The target was Endonuclease-8 from Actinomycetes.

Target sequence: MRLDAAIGKLRLAAVPEGHSIHRLAARHAELFAGDKVHAASPQGRFAEGAARLAGTVLEGTEAYGKHLLHHYAGELTLHVHLGLYGKFADGPGEPPPPVGQVRLRLTSDLHWLDLRGPTACELLTPPEVAALRERLGPTRCAPTPTRPGRTPGSPAARRRSRRCCWTSPWWPARG

Starting nanobody, numbered sequentially: QVQLQESGGGLVQAGGSLRLSCAASGNSFSLAKMGWYRQAPGKEREFVAAITIGGSTSYADSVKGRFTISRDNAKNTVYLQMNSLKPEDTAVYYCASLAVFYWGQGTQVTVSS

Backbone model:
Amino acid sequence: MRLDAAIGKLRLAAVPEGHSIHRLAARHAELFAGDKVHAASPQGRFAEGAARLAGTVLEGTEAYGKHLLHHYAGELTLHVHLGLYGKFADGPGEPPPPVGQVRLRLTSDLHWLDLRGPTACELLTPPEVAALRERLGPTRCAPTPTRPGRTPGSPAARRRSRRCCWTSPWWPARG
Amino acid sequence: QVQLQESGGGLVQAGGSLRLSCAASGNSFSLAKMGWYRQAPGKEREFVAAITIGGSTSYADSVKGRFTISRDNAKNTVYLQMNSLKPEDTAVYYCASLAVFYWGQGTQVTVSS
Repeated sequence: MRLDAAIGKLRLAAVPEGHSIHRLAARHAELFAGDKVHAASPQGRFAEGAARLAGTVLEGTEAYGKHLLHHYAGELTLHVHLGLYGKFADGPGEPPPPVGQVRLRLTSDLHWLDLRGPTACELLTPPEVAALRERLGPTRCAPTPTRPGRTPGSPAARRRSRRCCWTSPWWPARG
Repeated sequence: QVQLQESGGGLVQAGGSLRLSCAASGNSFSLAKMGWYRQAPGKEREFVAAITIGGSTSYADSVKGRFTISRDNAKNTVYLQMNSLKPEDTAVYYCASLAVFYWGQGTQVTVSS
């Protein structure tokens, strides 16, 4: 017998290591983007959010610093901040029994994804996403070093570096 | 960083065909899943098609059977073959990286009756 049904044996095959939010965004897009998702909150703490996600199409994902965003059709954004103890697990086929504190379970015909222990798991509208970005500030790319060791960078001089992977050229409301 | 450049848009009569191309550059994460969105005047953006680096595809219901997405990993180029075009397909088409939620400047497709 395999212990795949037990939570401690969720098969490492799907869990990204290193806790890089960029890797999670890429992984989740590979598994779900372009597909309708089913959603539930087995522990119950995200039940209303899961009900709103159910049956929607995931349009894409992104990392914004340590924050993960899933952008769904209908201008609905899932915001996750894992914090110290939050984690995702994913796998092919049928998901295991939802043992423990599963905040959000996403499924499609081919894959499942479980979120446990996040410090934030919420749905945001486009204005709320914009507010989140403003509160967090721009994410850093490798800035050009300058003397005299102050924080002198002008907004104009660093606009392109601050837009490395994060800014969308087409809709301010998207992010 | 990702860079995307679309080409191949234009004017075509209903029932015709058009092939869009997207030259892409980026890292393995940003190129993991590529696709196309479109936006018609006065409408919200909509998903059209996506393809993983391994070749798995997905399509919006409105284009299934008419559009085909493909990619050439050696050239980092993504294609959208659009057949049996309808006036409703008129839109700006954007190449996108779904894994970093980034897209290019778009290319106009206009389908006349």

All structures and changes in binding reported here were predicted, not measured.

## Design 1

Leu98Ile, Val100Ala, Phe101Val and Tyr102Lys altered the binder's CDR3. Leu98 had contacted target Ala33, Phe101 had rested on target Glu59, Gly60, Glu62 and His71, and both had made backbone hydrogen bonds with target Thr61. Val100 and Tyr102 had made little contact. The mutations were expected to lower affinity sharply. No reliable complex emerged, and no single mutation could be blamed.

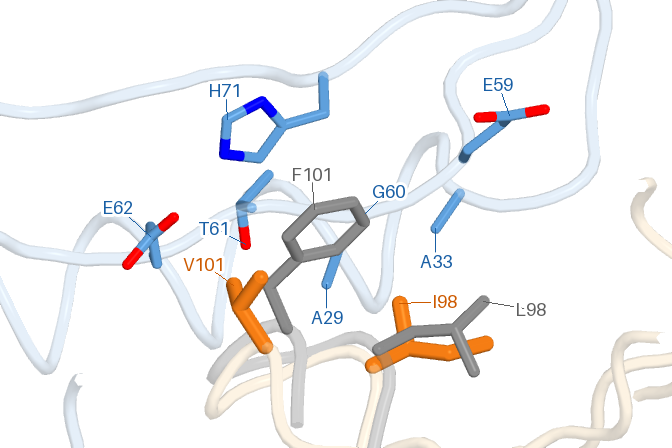
Phe101Val and Leu98Ile overlaid on the earlier pose near target Ala33, Thr61 and His71, with old side chains gray, new ones orange and target residues blue. Only one of the repeated predictions is pictured each time, with dashes for its possible hydrogen bonds; the text follows the consensus of the predictions, so the two can differ.

## Design 2

Lys33Tyr replaced a CDR1 lysine that had hydrogen-bonded to the backbone of target Ala29, Glu30 and Ala33. The modelled interaction was far weaker than that of the parent sequence, the best design so far. Its pose was uncertain. Tyrosine probably could not mimic an ammonium group donating hydrogen bonds at the end of a target helix.

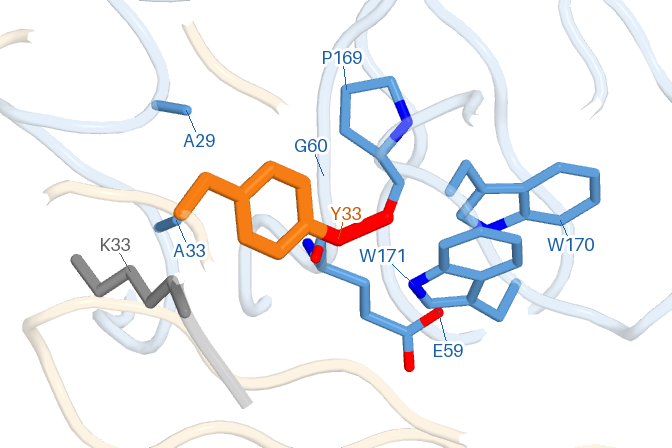
Lys33Tyr with target Ala29, Ala33, Glu59 and Trp171.

## Design 3

Lys33Ile changed the same lysine, which had also lain against target Glu30 and Ala33. In silico, affinity declined steeply, and the binder could not be placed reliably. Hydrophobic contact alone apparently could not replace the hydrogen bonds.

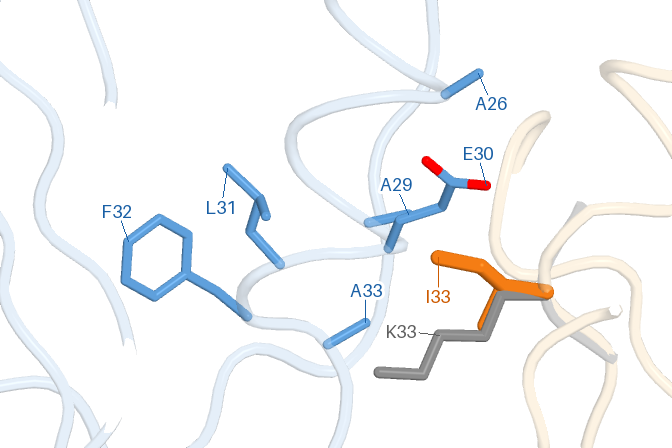
Lys33Ile overlaid on the earlier pose near target Ala29, Glu30 and Ala33.

## Design 4

Phe29Glu, Ala32Lys, Thr52Asn and Phe101Gly spanned all three CDRs. Phe29 had contacted target Arg23 and Ala26, Ala32 had lacked a stable partner, Thr52 had grazed target Glu30, and Phe101 had covered the target strands around Gly60. The variant was predicted to be a much poorer binder, with no dependable pose. Losing the Phe101 ring was a plausible but unisolated cause.

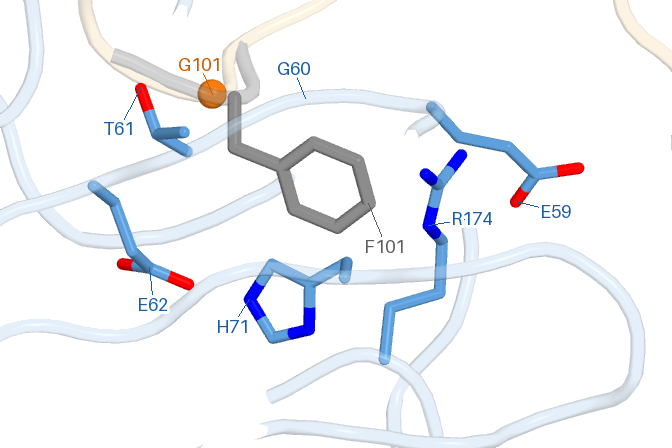
Phe101Gly overlaid on the earlier pose near target Glu59, Gly60 and His71.

## Design 5

Lys33Ser, Ala99Ser, Phe101Met and Tyr102Lys were combined. Lys33 had bonded to the target helix, Ala99 had touched target Ala26 and Phe101 had lain on the strands, while Tyr102 had no consistent partner. The mutations greatly decreased predicted affinity and left the complex unresolved. Serine was probably too short to replace Lys33, although the other changes may have contributed.

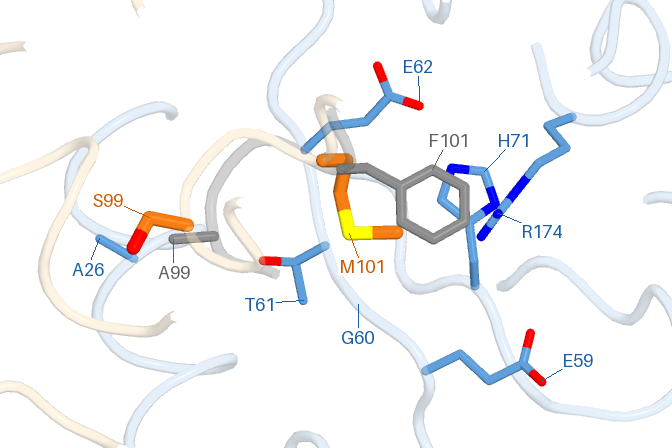
Phe101Met and Ala99Ser overlaid on the earlier pose near target Ala26, Gly60 and His71.

## Design 6

Phe29Glu, Ile53Ser, Ser56Ile and Val100Thr were introduced together. Phe29 had rested on target Arg23 and Ala26, Val100 had brushed target Thr61 and Glu62, and the CDR2 residues Ile53 and Ser56 had made no lasting contact. The set was expected to raise affinity, and it became the parent sequence.

Glu29 kept the phenylalanine's contacts, and Thr100 gained a backbone hydrogen bond with target Thr61. Ser53 lightly touched target Glu30, while Ile56 remained unengaged. An acid beside Arg23 and better strand pairing could both have helped, but neither was tested alone.

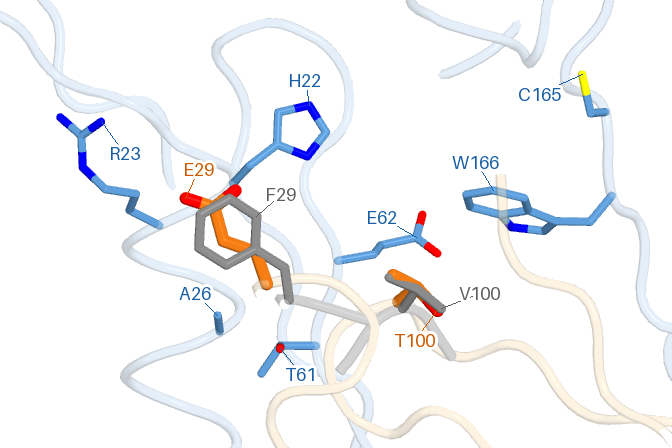
Phe29Glu and Val100Thr with target Arg23, Ala26, Thr61 and Glu62.

## Design 7

Phe101Thr removed a ring that, in the new parent sequence, had contacted target Glu59, Gly60, His71 and Trp171. The binder's computed interaction was far weaker, and no trustworthy pose was found. Glycine leaves a flat patch on a strand, which a small polar side chain probably covered poorly.

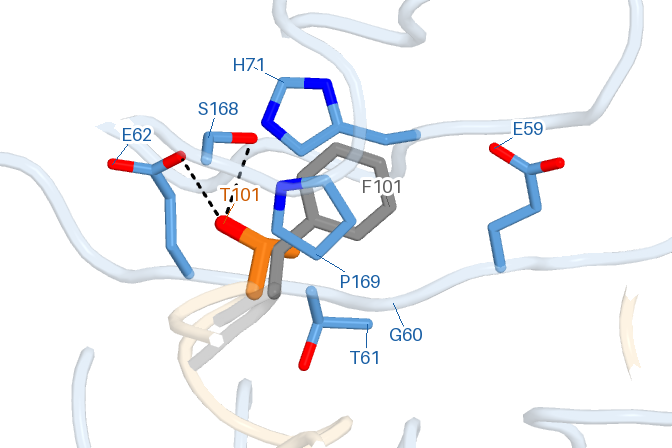
Phe101Thr with target Glu59, Gly60, Thr61 and His71.

## Design 8

Leu98Ile changed the CDR3 residue that had touched target Ala33 and paired with the Thr61 backbone. In silico, affinity fell far below that of the parent sequence, and docking was uncertain. Because the two residues are isomers, shape was the likely cause: branching nearer the backbone may have disturbed the pairing.

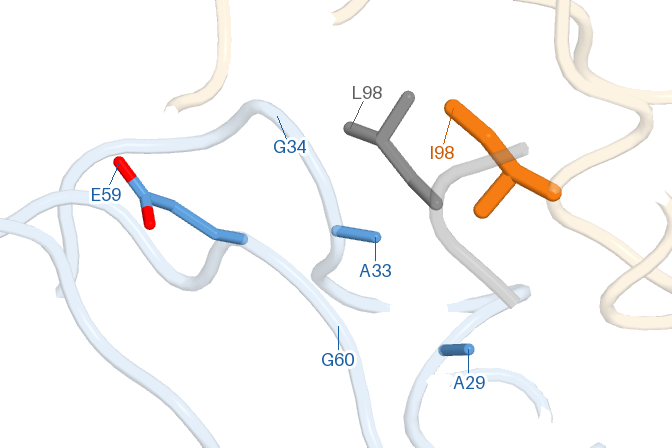
Leu98Ile with target Ala29, Ala33 and Gly60.

## Design 9

Ala32His, Ser58Met, Ala99Thr and Thr100Gln each enlarged a side chain. Ala32 had contacted target Glu30, Ser58 had skimmed target Ala33 to Asp35, Ala99 had touched target Ala26, and Thr100 had paired with target Thr61. The variant was predicted to bind much more poorly and had no well-defined pose. Crowding was possible, but could not be assigned to one position.

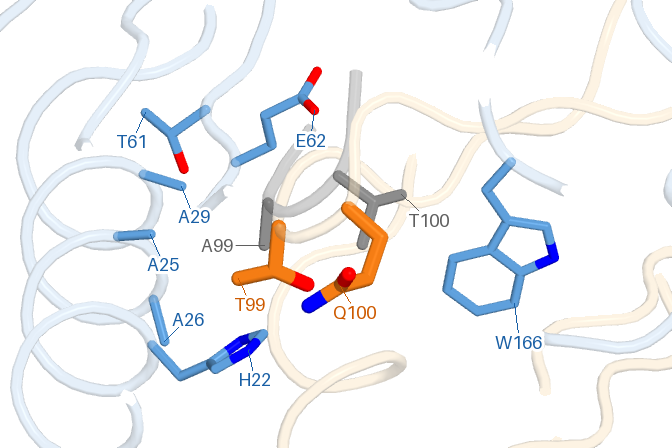
Ala99Thr and Thr100Gln with target His22, Ala26 and Thr61.

## Design 10

Glu29Leu, Ser53Ala, Leu98Asn and Tyr102Asn were combined. On the target, Glu29 had contacted Arg23 and Ala26, Ser53 had grazed Glu30, Leu98 had met Ala33 and Thr61, and Tyr102 had touched Trp166. The mutations strongly decreased predicted affinity, yielding no credible complex. Losing the acid at 29 or the hydrophobic contact at 98 may have been responsible.

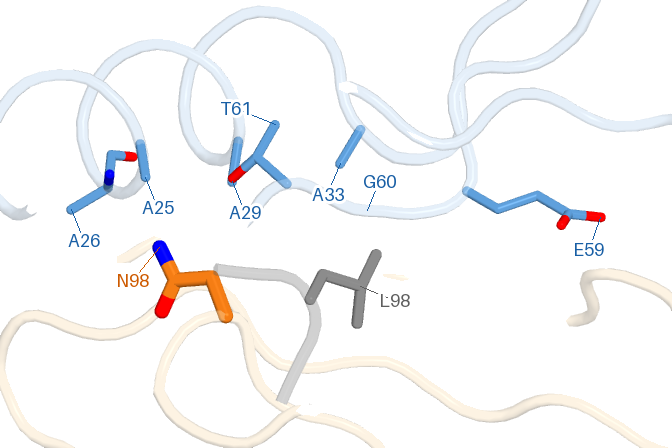
Leu98Asn overlaid on the earlier pose near target Ala29, Ala33 and Thr61.

## Design 11

Tyr102Phe removed the hydroxyl from a CDR3 ring that had leaned on target Trp166. It was expected to leave affinity roughly intact, and the parent sequence was retained. The pose shifted and Phe102 had no persistent partner, suggesting that this contact contributed little.

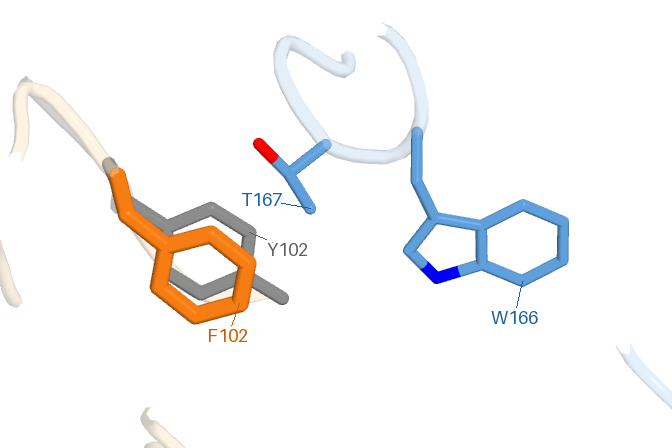
Tyr102Phe with target Trp166 and Thr167.

## Design 12

Thr100Leu replaced a residue whose backbone had hydrogen-bonded to target Thr61. The modelled interaction was much weaker than that of the parent sequence. The binder shifted and Leu100 met target His22 instead, while Glu29 lost target Ala26 and Ala32 lost target Glu30. Compact, β-branched residues such as threonine and valine may have suited this strand pairing better.

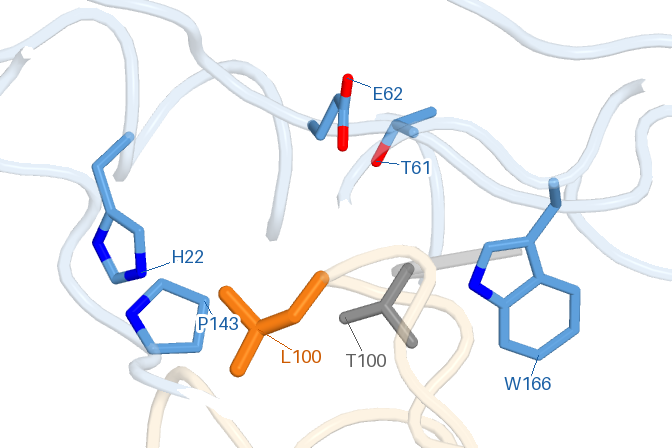
Thr100Leu with target His22, Thr61 and Glu62.

## Design 13

Lys33Gln placed a neutral amide where lysine had bonded to the backbone of target Ala29, Glu30 and Ala33. In silico, affinity dropped heavily, and the binding mode was undetermined. Glutamine can donate hydrogen bonds, so this site probably also required lysine's charge or reach, consistent with the tyrosine and isoleucine results.

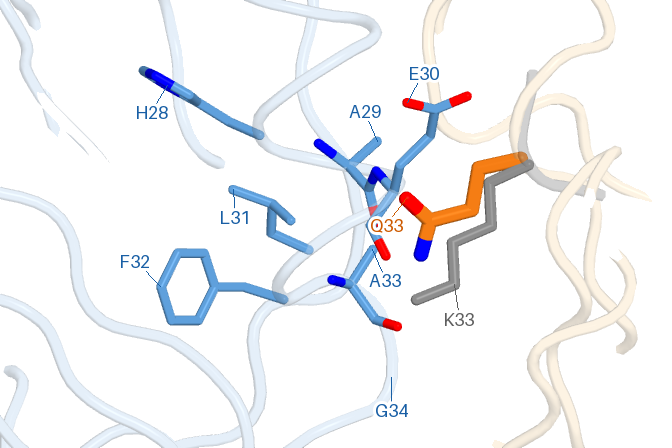
Lys33Gln overlaid on the earlier pose near target Ala29, Glu30 and Ala33.

## Design 14

Ala32Pro changed the CDR1 alanine that had rested against target Glu30. The variant was predicted to be a far poorer binder. In a shifted pose, Pro32 only grazed Glu30, and Glu29 lost target Arg23 and Ala26. Proline's constrained backbone may have reshaped the loop.

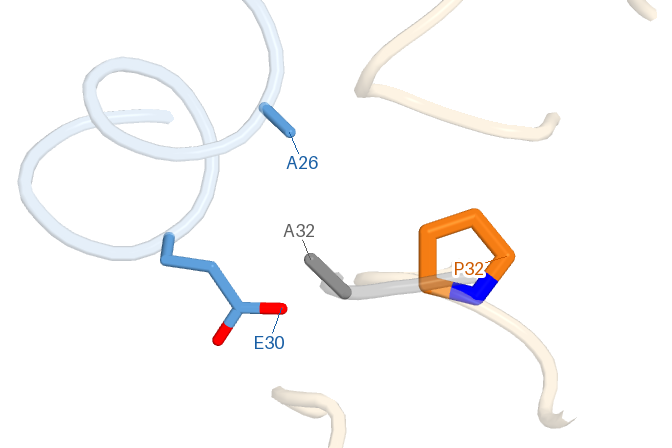
Ala32Pro with target Ala26 and Glu30.

## Design 15

Glu29Leu, Ala32Pro, Leu98Ile and Phe101Tyr altered both main contact loops. Glu29 and Ala32 had faced the target helix, while Leu98 and Phe101 had paired with target Thr61. Predicted affinity decreased sharply, with no reliable placement. Ala32Pro and Leu98Ile had each been damaging alone, so the result said little about tyrosine at 101.

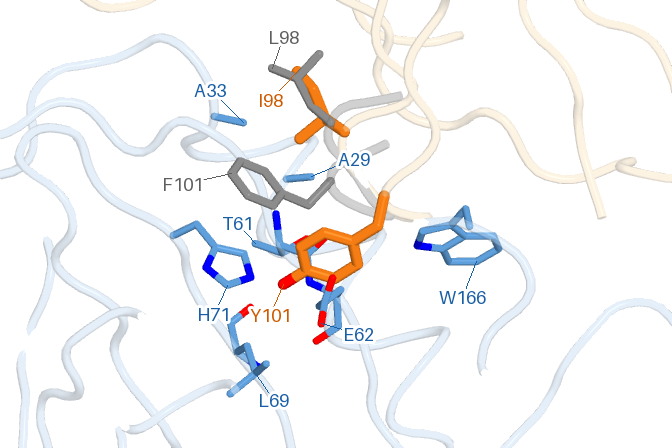
Phe101Tyr and Leu98Ile overlaid on the earlier pose near target Ala33, Thr61 and His71.

## Design 16

Phe101Leu put an aliphatic side chain in place of the ring on target Glu59, Gly60, His71 and Trp171. It was expected to lower affinity greatly. The binder moved, bringing Leu101 onto target Ala25 and Ala26. Ser58 gained a hydrogen bond to target Asp35, but Glu29 lost its contacts and Lys33 lost its bond to target Ala29. The strand surface apparently needed a flat ring rather than hydrophobicity alone.

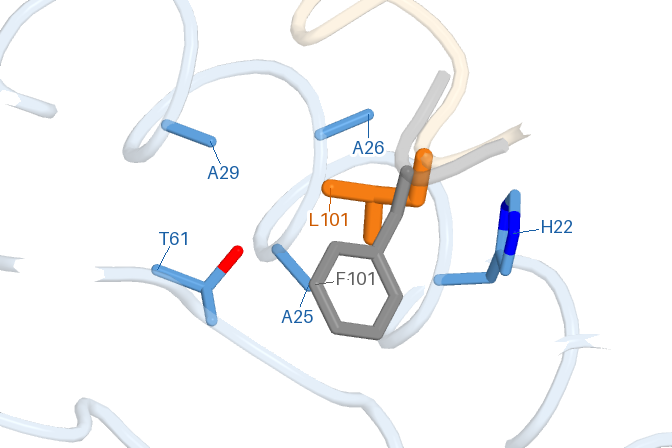
Phe101Leu, with the old binder overlaid on the new pose, near target Ala25, Ala26 and Thr61.

## Design 17

Ser28Ile, Ser30Leu, Ala32Lys and Phe101Arg were combined. Neither CDR1 serine had engaged the target consistently, whereas Ala32 had touched target Glu30 and Phe101 had covered target Gly60. The computed interaction was far weaker, and its geometry was uncertain. Any attraction to nearby target glutamates apparently failed to offset the lost ring, although the mutations were not separated.

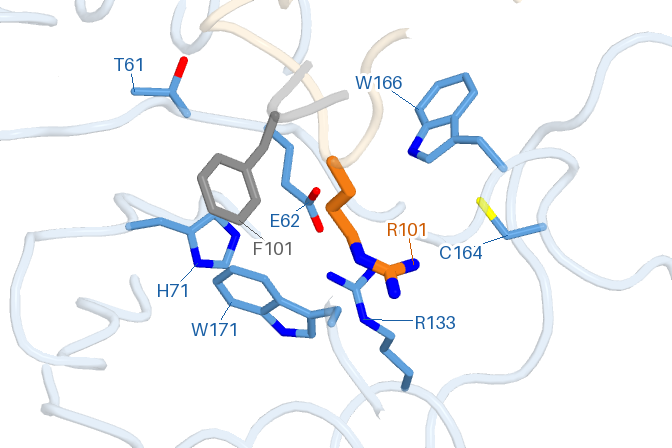
Phe101Arg overlaid on the earlier pose near target Thr61, Glu62 and His71.

## Design 18

Ala32Ile enlarged the CDR1 side chain that had contacted target Glu30. In silico, affinity improved over the parent sequence, and the mutation was kept. Ile32 reached target Ala26 as well as Glu30, and Ser58 gained a hydrogen bond to target Asp35. Isoleucine probably filled space against the helix without the backbone constraint of proline.

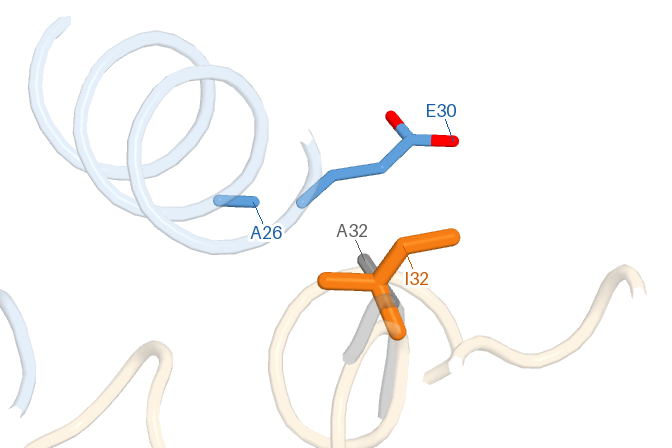
Ala32Ile with target Ala26 and Glu30.

## Final design and target preferences

Design 18 was the best overall, carrying Phe29Glu, Ala32Ile, Ile53Ser, Ser56Ile and Val100Thr. It was predicted to bind far better than the starting nanobody, through a confidently modelled interface.

Final sequence: QVQLQESGGGLVQAGGSLRLSCAASGNSESLIKMGWYRQAPGKEREFVAAITSGGITSYADSVKGRFTISRDNAKNTVYLQMNSLKPEDTAVYYCASLATFYWGQGTQVTVSS

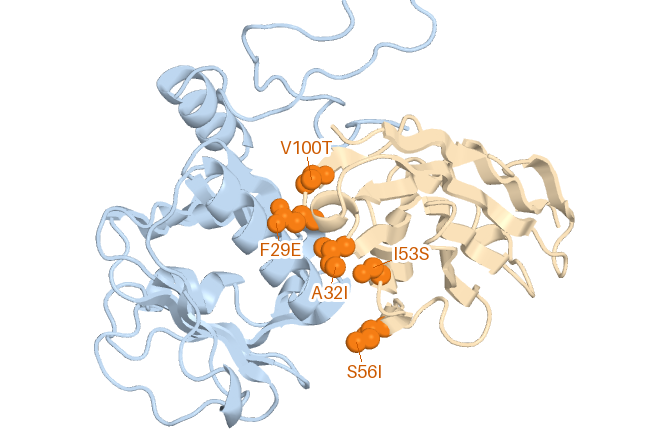
The final complex, with the target pale blue, the binder pale orange and side chains that differ from the start as orange spheres.

Against the target helix, the predictions favored lysine at binder position 33 for backbone hydrogen bonds and isoleucine at 32 for contact with Ala26 and Glu30. Glu29 formed a salt bridge with target Arg23 in the final model, although its benefit was never isolated.

Along the target strand, they favored backbone pairing with Thr61 through Leu98, a compact β-branched residue at 100 and Phe101, whose ring covered target Glu59, Gly60 and His71. Position 102 tolerated tyrosine or phenylalanine. The unmutated framework also took part: Tyr37 and Arg45 engaged target Glu59 and Trp171, and Trp103 lay on target Pro169 to Trp171.

The predictions argued against neutral replacements for Lys33, proline at 32, isoleucine at 98, leucine at 100 and non-aromatic residues at 101.